# Design review: a minibinder for a Pam3 gp18 domain protein

The starting design was a 90-residue minibinder that paired its second strand with a strand of the target and laid its second helix alongside. The target was a cyanophage baseplate Pam3 plug gp18 domain-containing protein from Bacillales, or possibly one domain of it.

Target sequence: MGRVIEIKKNMIPYRFEIVLCSELFSFLVDYNAVSDSFSVDLYKDQELIVSGEQLVYGSPLFADFSDTRLPSVDLIPCDEANNETVVTWSNLSESVFLFVVEKDGAL

Starting design: GEEFEEEVRKAKEKVKRAIEENPNPDSFKVVFKFPKSTDVREMFRRLKEEVKQDREINELLEKLRLRKRLILDLENNAIKVEFKKIRRRR

Backbone hydrogen bonds joined binder Leu70 and Leu72 to target Ser51 and Ile49. On the same binder strand, Arg69 and Ile71 both rested against target Phe65. From the helix, binder Phe44 covered target Leu48 and Ile49, while binder Arg41, Lys48 and Lys52 formed salt bridges with target Glu47, Asp41 and Asp30, respectively.

All structures and binding outcomes here were predicted by computer, not measured. Each trial mutated the working design, meaning the best one so far.

## 1. L72W

Binder Leu72, on the pairing strand, made backbone hydrogen bonds to target Ile49 and target Arg69. Here L72W lowered predicted binding and was set aside. The variant could not be placed reliably on the target. The bulky indole may have crowded the strand pairing.

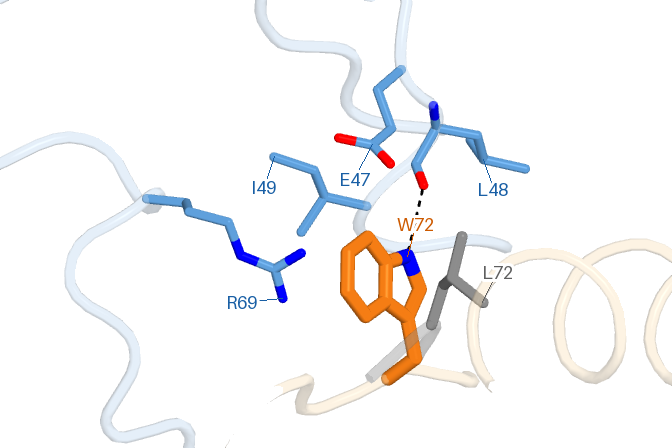
L72W near target Glu47, Leu48, Ile49 and Arg69, with the old side chain gray, the new one orange and target residues blue. These views use one predicted model apiece and draw its polar contacts as dashes; only those that persist from model to model count as bonds in the text.

## 2. R41Y

Binder Arg41, in the second helix, formed a salt bridge with target Glu47. Judged against the working design, R41Y conferred no real change in predicted binding, and arginine stayed. The tyrosine lay against target Glu47 and Leu48 and hydrogen-bonded to the latter's backbone, while binder Glu62 settled against target Val34. These contacts may have offset the lost charge pair.

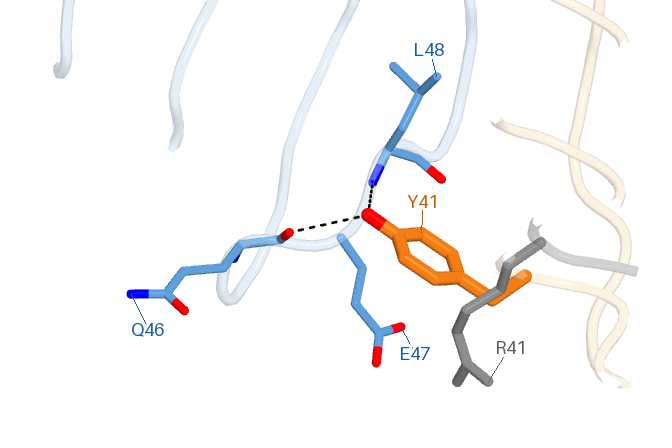
R41Y beside target Gln46, Glu47 and Leu48.

## 3. R69M

Binder Arg69, on the pairing strand, touched target Phe65, formed a salt bridge with target Glu53 and hydrogen-bonded to the backbone of target Ala63. According to the prediction, R69M made the binder far worse at holding the target, and it was dropped. No dependable complex emerged. Methionine offers a long, flexible chain but neither charge nor hydrogen-bond donors, which probably mattered here.

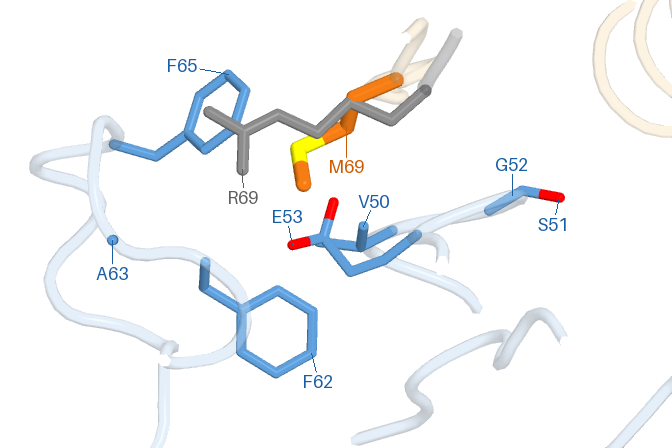
R69M with target residues including Glu53, Ala63 and Phe65.

## 4. L70F

Binder Leu70 met target Ser51 backbone to backbone. Here L70F weakened modelled binding and was not kept. The binder's placement became uncertain. Since the leucine side chain had no steady target contact, the larger ring may have disturbed the binder's own packing.

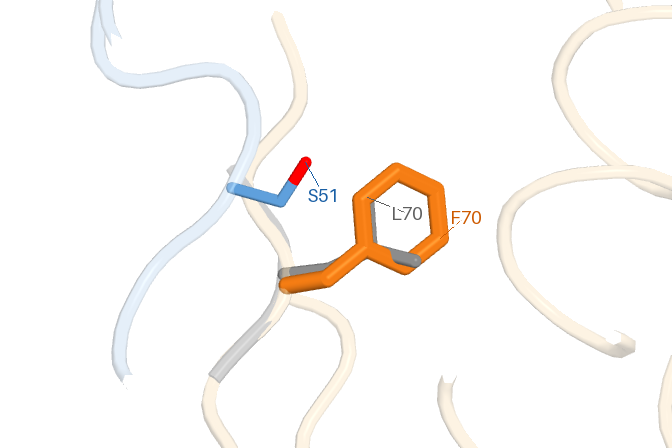
L70F opposite target Ser51.

## 5. L72R

This mutation put a charge at binder Leu72, whose backbone bonded to target Ile49 and target Arg69. Judged against the working design, L72R conferred greatly diminished predicted binding, so leucine remained. There was no trustworthy pose to inspect. Together with the tryptophan result, this suggested a preference for a nonpolar side chain of moderate size.

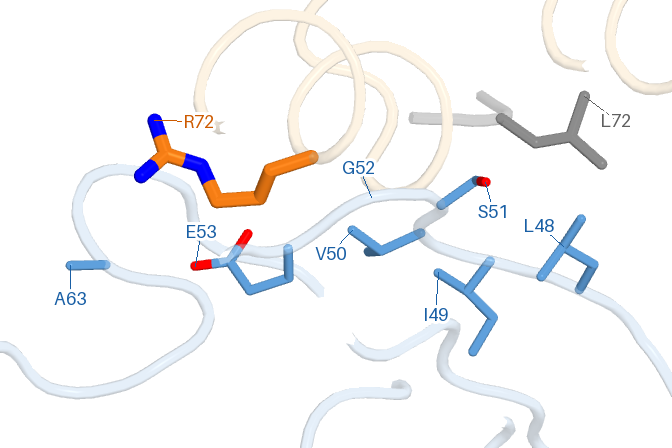
L72R laid onto the earlier design's pose, with target residues including Leu48, Ile49 and Val50.

## 6. E62Q

Binder Glu62, in the third helix, only grazed target Val34. According to the prediction, E62Q made the binder better at holding the target, and it entered the working design. Glutamine brushed the same valine just as lightly, so the contacts did not explain the gain. Removing a negative charge may have helped against a generally acidic target.

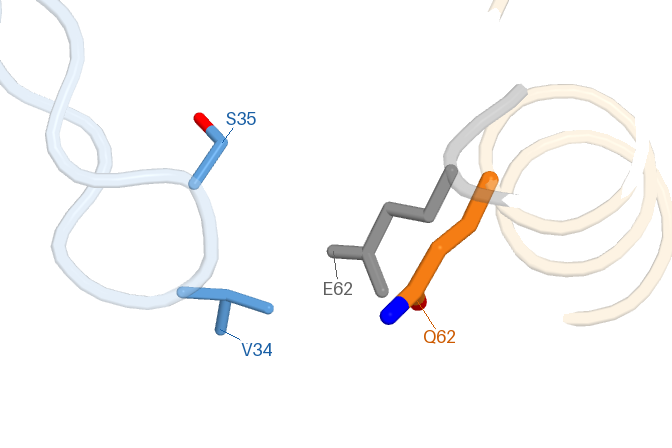
E62Q near target Val34 and Ser35.

## 7. R67Y

Binder Arg67, early in the pairing strand, lay against target Gln54 and Val56. Here R67Y sharply lowered computed binding and was discarded. The variant had no well-defined position on the target. A rigid ring may have fitted poorly where a flexible chain had lain, and losing the positive charge could also have contributed.

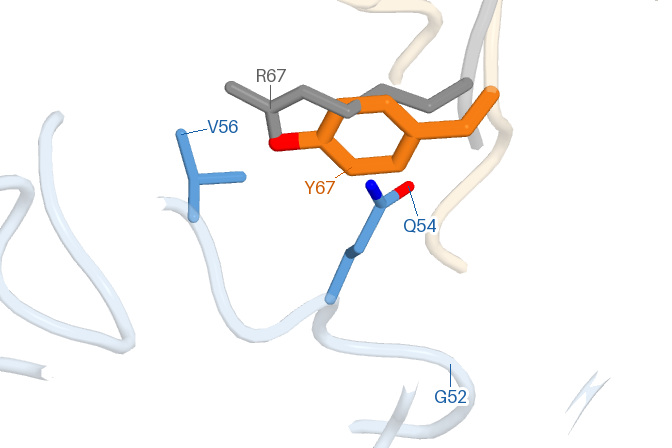
R67Y laid onto the earlier design's pose, beside target Gly52, Gln54 and Val56.

## 8. L70A

Binder Leu70 paired with target Ser51 through its backbone alone. Judged against the working design, L70A conferred much improved predicted binding and was carried forward with E62Q.

Alanine kept the backbone bond, and the changes came around it. Binder Phe44 reached target Ser51, binder Lys48 hydrogen-bonded to target Tyr43, and binder Ile71 met target Asp67. Meanwhile, binder Arg67, Leu74 and Lys84 let go of target Val56, Glu47 and Asp64, respectively. The smaller side chain plausibly let helix and strand settle more snugly onto the target, which would also fit the loss with phenylalanine.

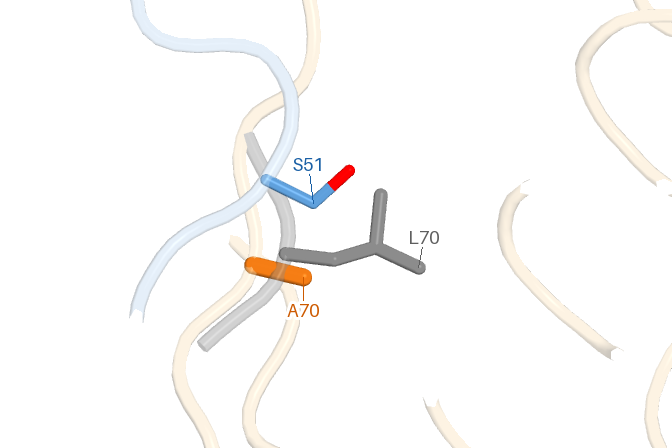
L70A across from target Ser51.

## 9. A70R

Binder Ala70 now held the backbone bond to target Ser51. According to the prediction, A70R made the binder much worse at holding the target, and alanine stayed. No reliable binding arrangement was found. Size seemed the common factor, since leucine, phenylalanine and arginine all fared worse than alanine, though burying a charge may have added a cost.

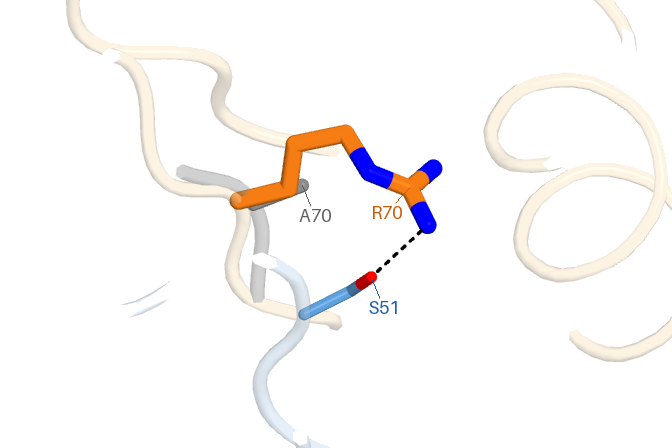
A70R next to target Ser51.

## 10. E82V

Binder Glu82, on the third strand, had no lasting contact with the target. Here E82V greatly reduced predicted binding and was rejected. Valine touched target Phe65, binder Gln62 engaged target Val34 and Ser35, and binder Arg67 regained target Val56. However, binder Lys48 lost its hydrogen bond to target Tyr43. The binder may have shifted into a poorer seat, but the contacts did not clearly account for so large a loss.

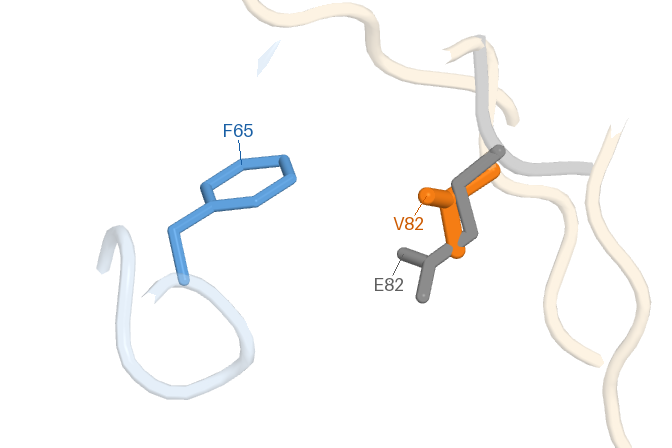
E82V beside target Phe65.

## 11. I71M

Binder Ile71, on the pairing strand, nestled among target Ile49, Val50, Phe65 and Asp67. Judged against the working design, I71M conferred diminished modelled binding and was not adopted. Methionine gave up target Ile49 and reached target Leu70, keeping the other contacts. The stiffer, beta-branched isoleucine probably suited both the strand and this largely nonpolar patch better.

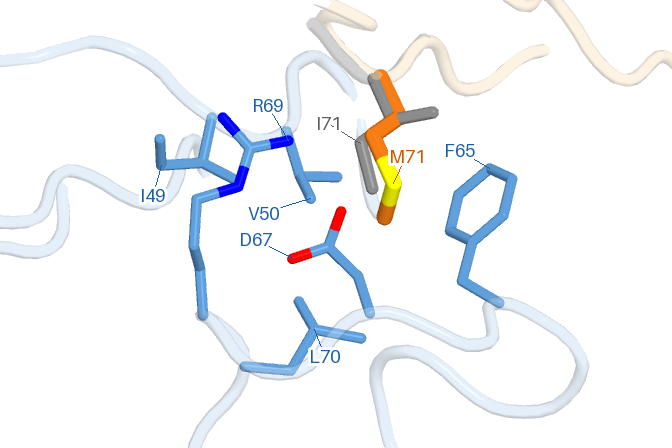
I71M among target Ile49, Val50, Phe65, Asp67, Arg69 and Leu70.

## 12. I86R

Binder Ile86, in the loop after the third strand, made no consistent target contact. According to the prediction, I86R made the binder better at holding the target, and it joined E62Q and L70A. The arginine rested on target Ser35, and neighbouring binder Arg87 gained a hydrogen bond to the backbone of target Tyr57. These contacts may have steadied the tail, perhaps aided by general attraction to the acidic target.

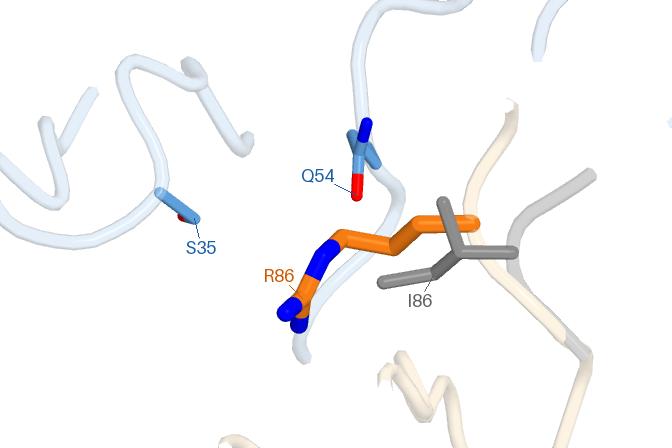
I86R near target Ser35 and Gln54.

## 13. R69K

Binder Arg69 still engaged target Glu53, Phe65 and the Ala63 backbone. Here R69K lowered predicted binding steeply, so arginine was retained.

Lysine formed salt bridges with target Glu53 and Asp64 and touched target Gly52 and Phe65, but the backbone hydrogen bond disappeared. Target Asp64 also paired with binder Lys84 and came close to the like-charged binder Glu82. Binder Lys48 and Arg87 lost their bonds to target Tyr43 and Tyr57. Taken with R69M, this suggested that the site needed the reach and hydrogen-bond geometry of arginine's guanidinium group, beyond its charge.

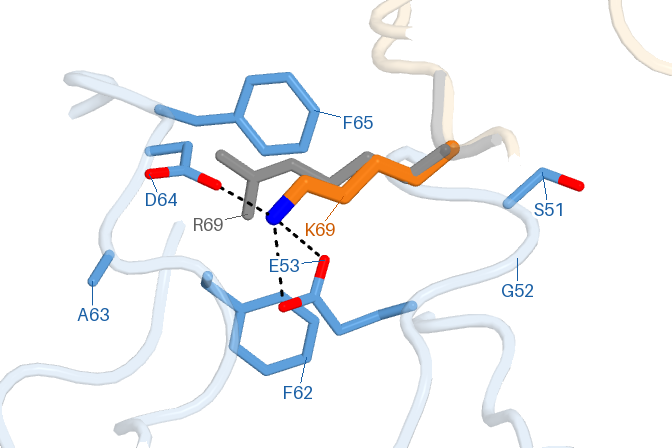
R69K with target residues including Glu53, Ala63, Asp64 and Phe65.

## 14. R41P

Binder Arg41 lay against target Glu47 in a salt bridge. Judged against the working design, R41P left computed binding about the same and was not taken up. Proline still touched the glutamate, without the charge pairing. As with tyrosine, the bridge appeared dispensable. Proline often disrupts helices, but may have been tolerated because it sat early in this one.

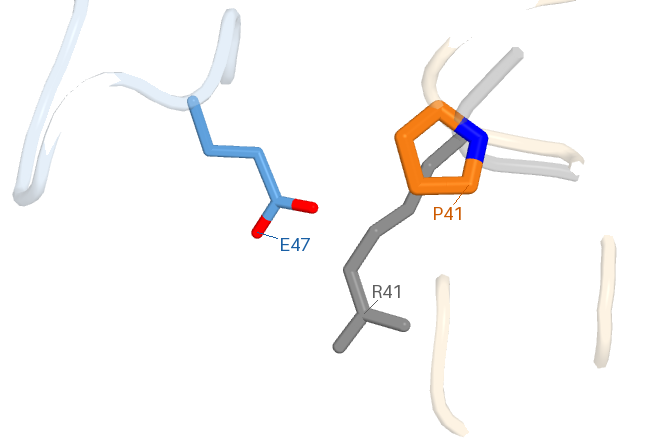
R41P next to target Glu47.

## 15. F44H

Binder Phe44, in the second helix, spanned target Leu48, Ile49, Val50 and Ser51. According to the prediction, F44H made the binder far worse at holding the target, and phenylalanine stayed. The complex could not be modelled with confidence. The smaller, more polar imidazole was probably a poor cover for this mostly hydrophobic stretch.

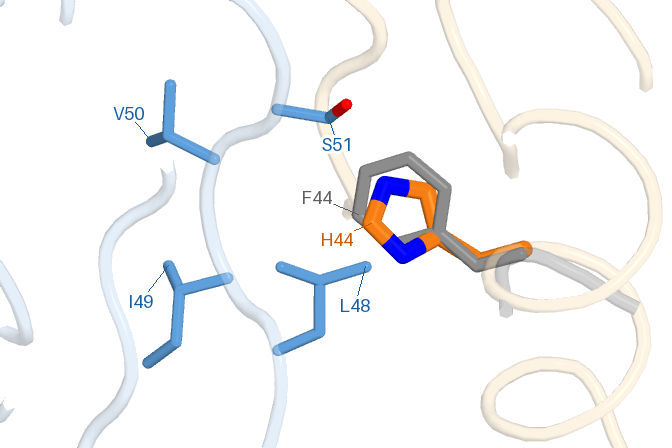
F44H laid onto the earlier design's pose, over target Leu48, Ile49, Val50 and Ser51.

## 16. R45M

Binder Arg45, also in the second helix, leaned on target Leu48. Here R45M kept predicted binding roughly steady, and the working design was unchanged. Methionine touched the same leucine, suggesting that this contact relied on the nonpolar part of either side chain.

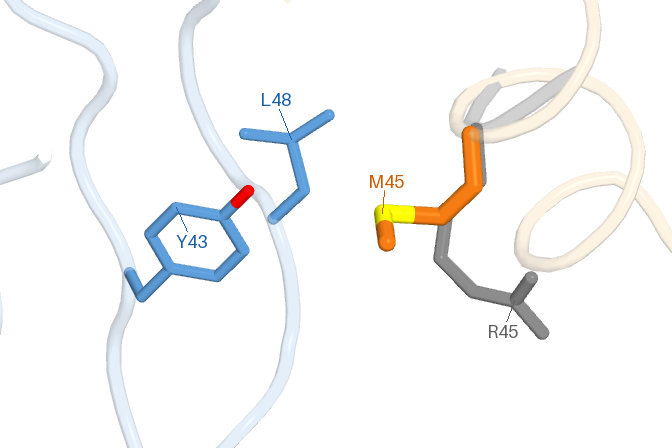
R45M near target Tyr43 and Leu48.

## The final design

The best design carried E62Q, L70A and I86R. It was predicted to bind far better than the start, with a confidently modelled interface.

Final sequence: GEEFEEEVRKAKEKVKRAIEENPNPDSFKVVFKFPKSTDVREMFRRLKEEVKQDREINELLQKLRLRKRAILDLENNAIKVEFKKRRRRR

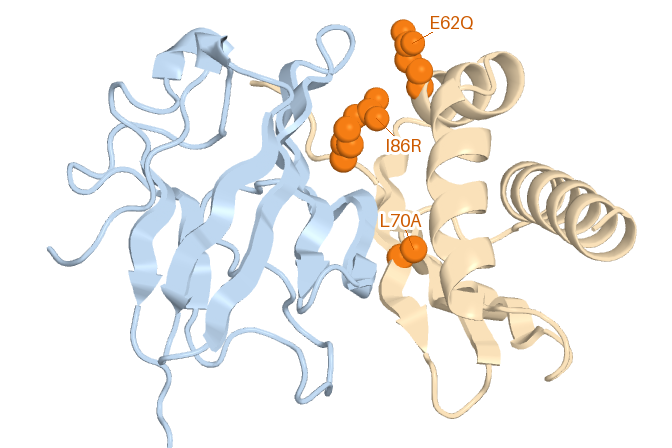
The whole final complex, with the target pale blue, the binder pale orange and the side chains that differ from the start as orange spheres.

## What this target wants from a binder

The predictions favored a binder strand paired with target Ile49 and Ser51, with closely specified side chains. Binder position 69 called for arginine, linking target Glu53, Phe65 and the Ala63 backbone. The next binder positions did best with a small alanine at 70, a branched isoleucine at 71 and leucine at 72. From the helix, binder Phe44 supplied a hydrophobic ring over the target strand. The salt bridges of binder Lys48 and Lys52 persisted, although neither residue was tested.

At the binder's margins, the predictions favored neutral glutamine at 62 and arginine at 86, while 41 and 45 tolerated the substitutions tried. They disfavored bulk at binder position 70, tryptophan or arginine at 72, methionine at 71, tyrosine at 67, histidine at 44 and even lysine at 69. They also favored keeping binder Glu82, where removing a negative charge and adding contacts still came with much weaker predicted binding.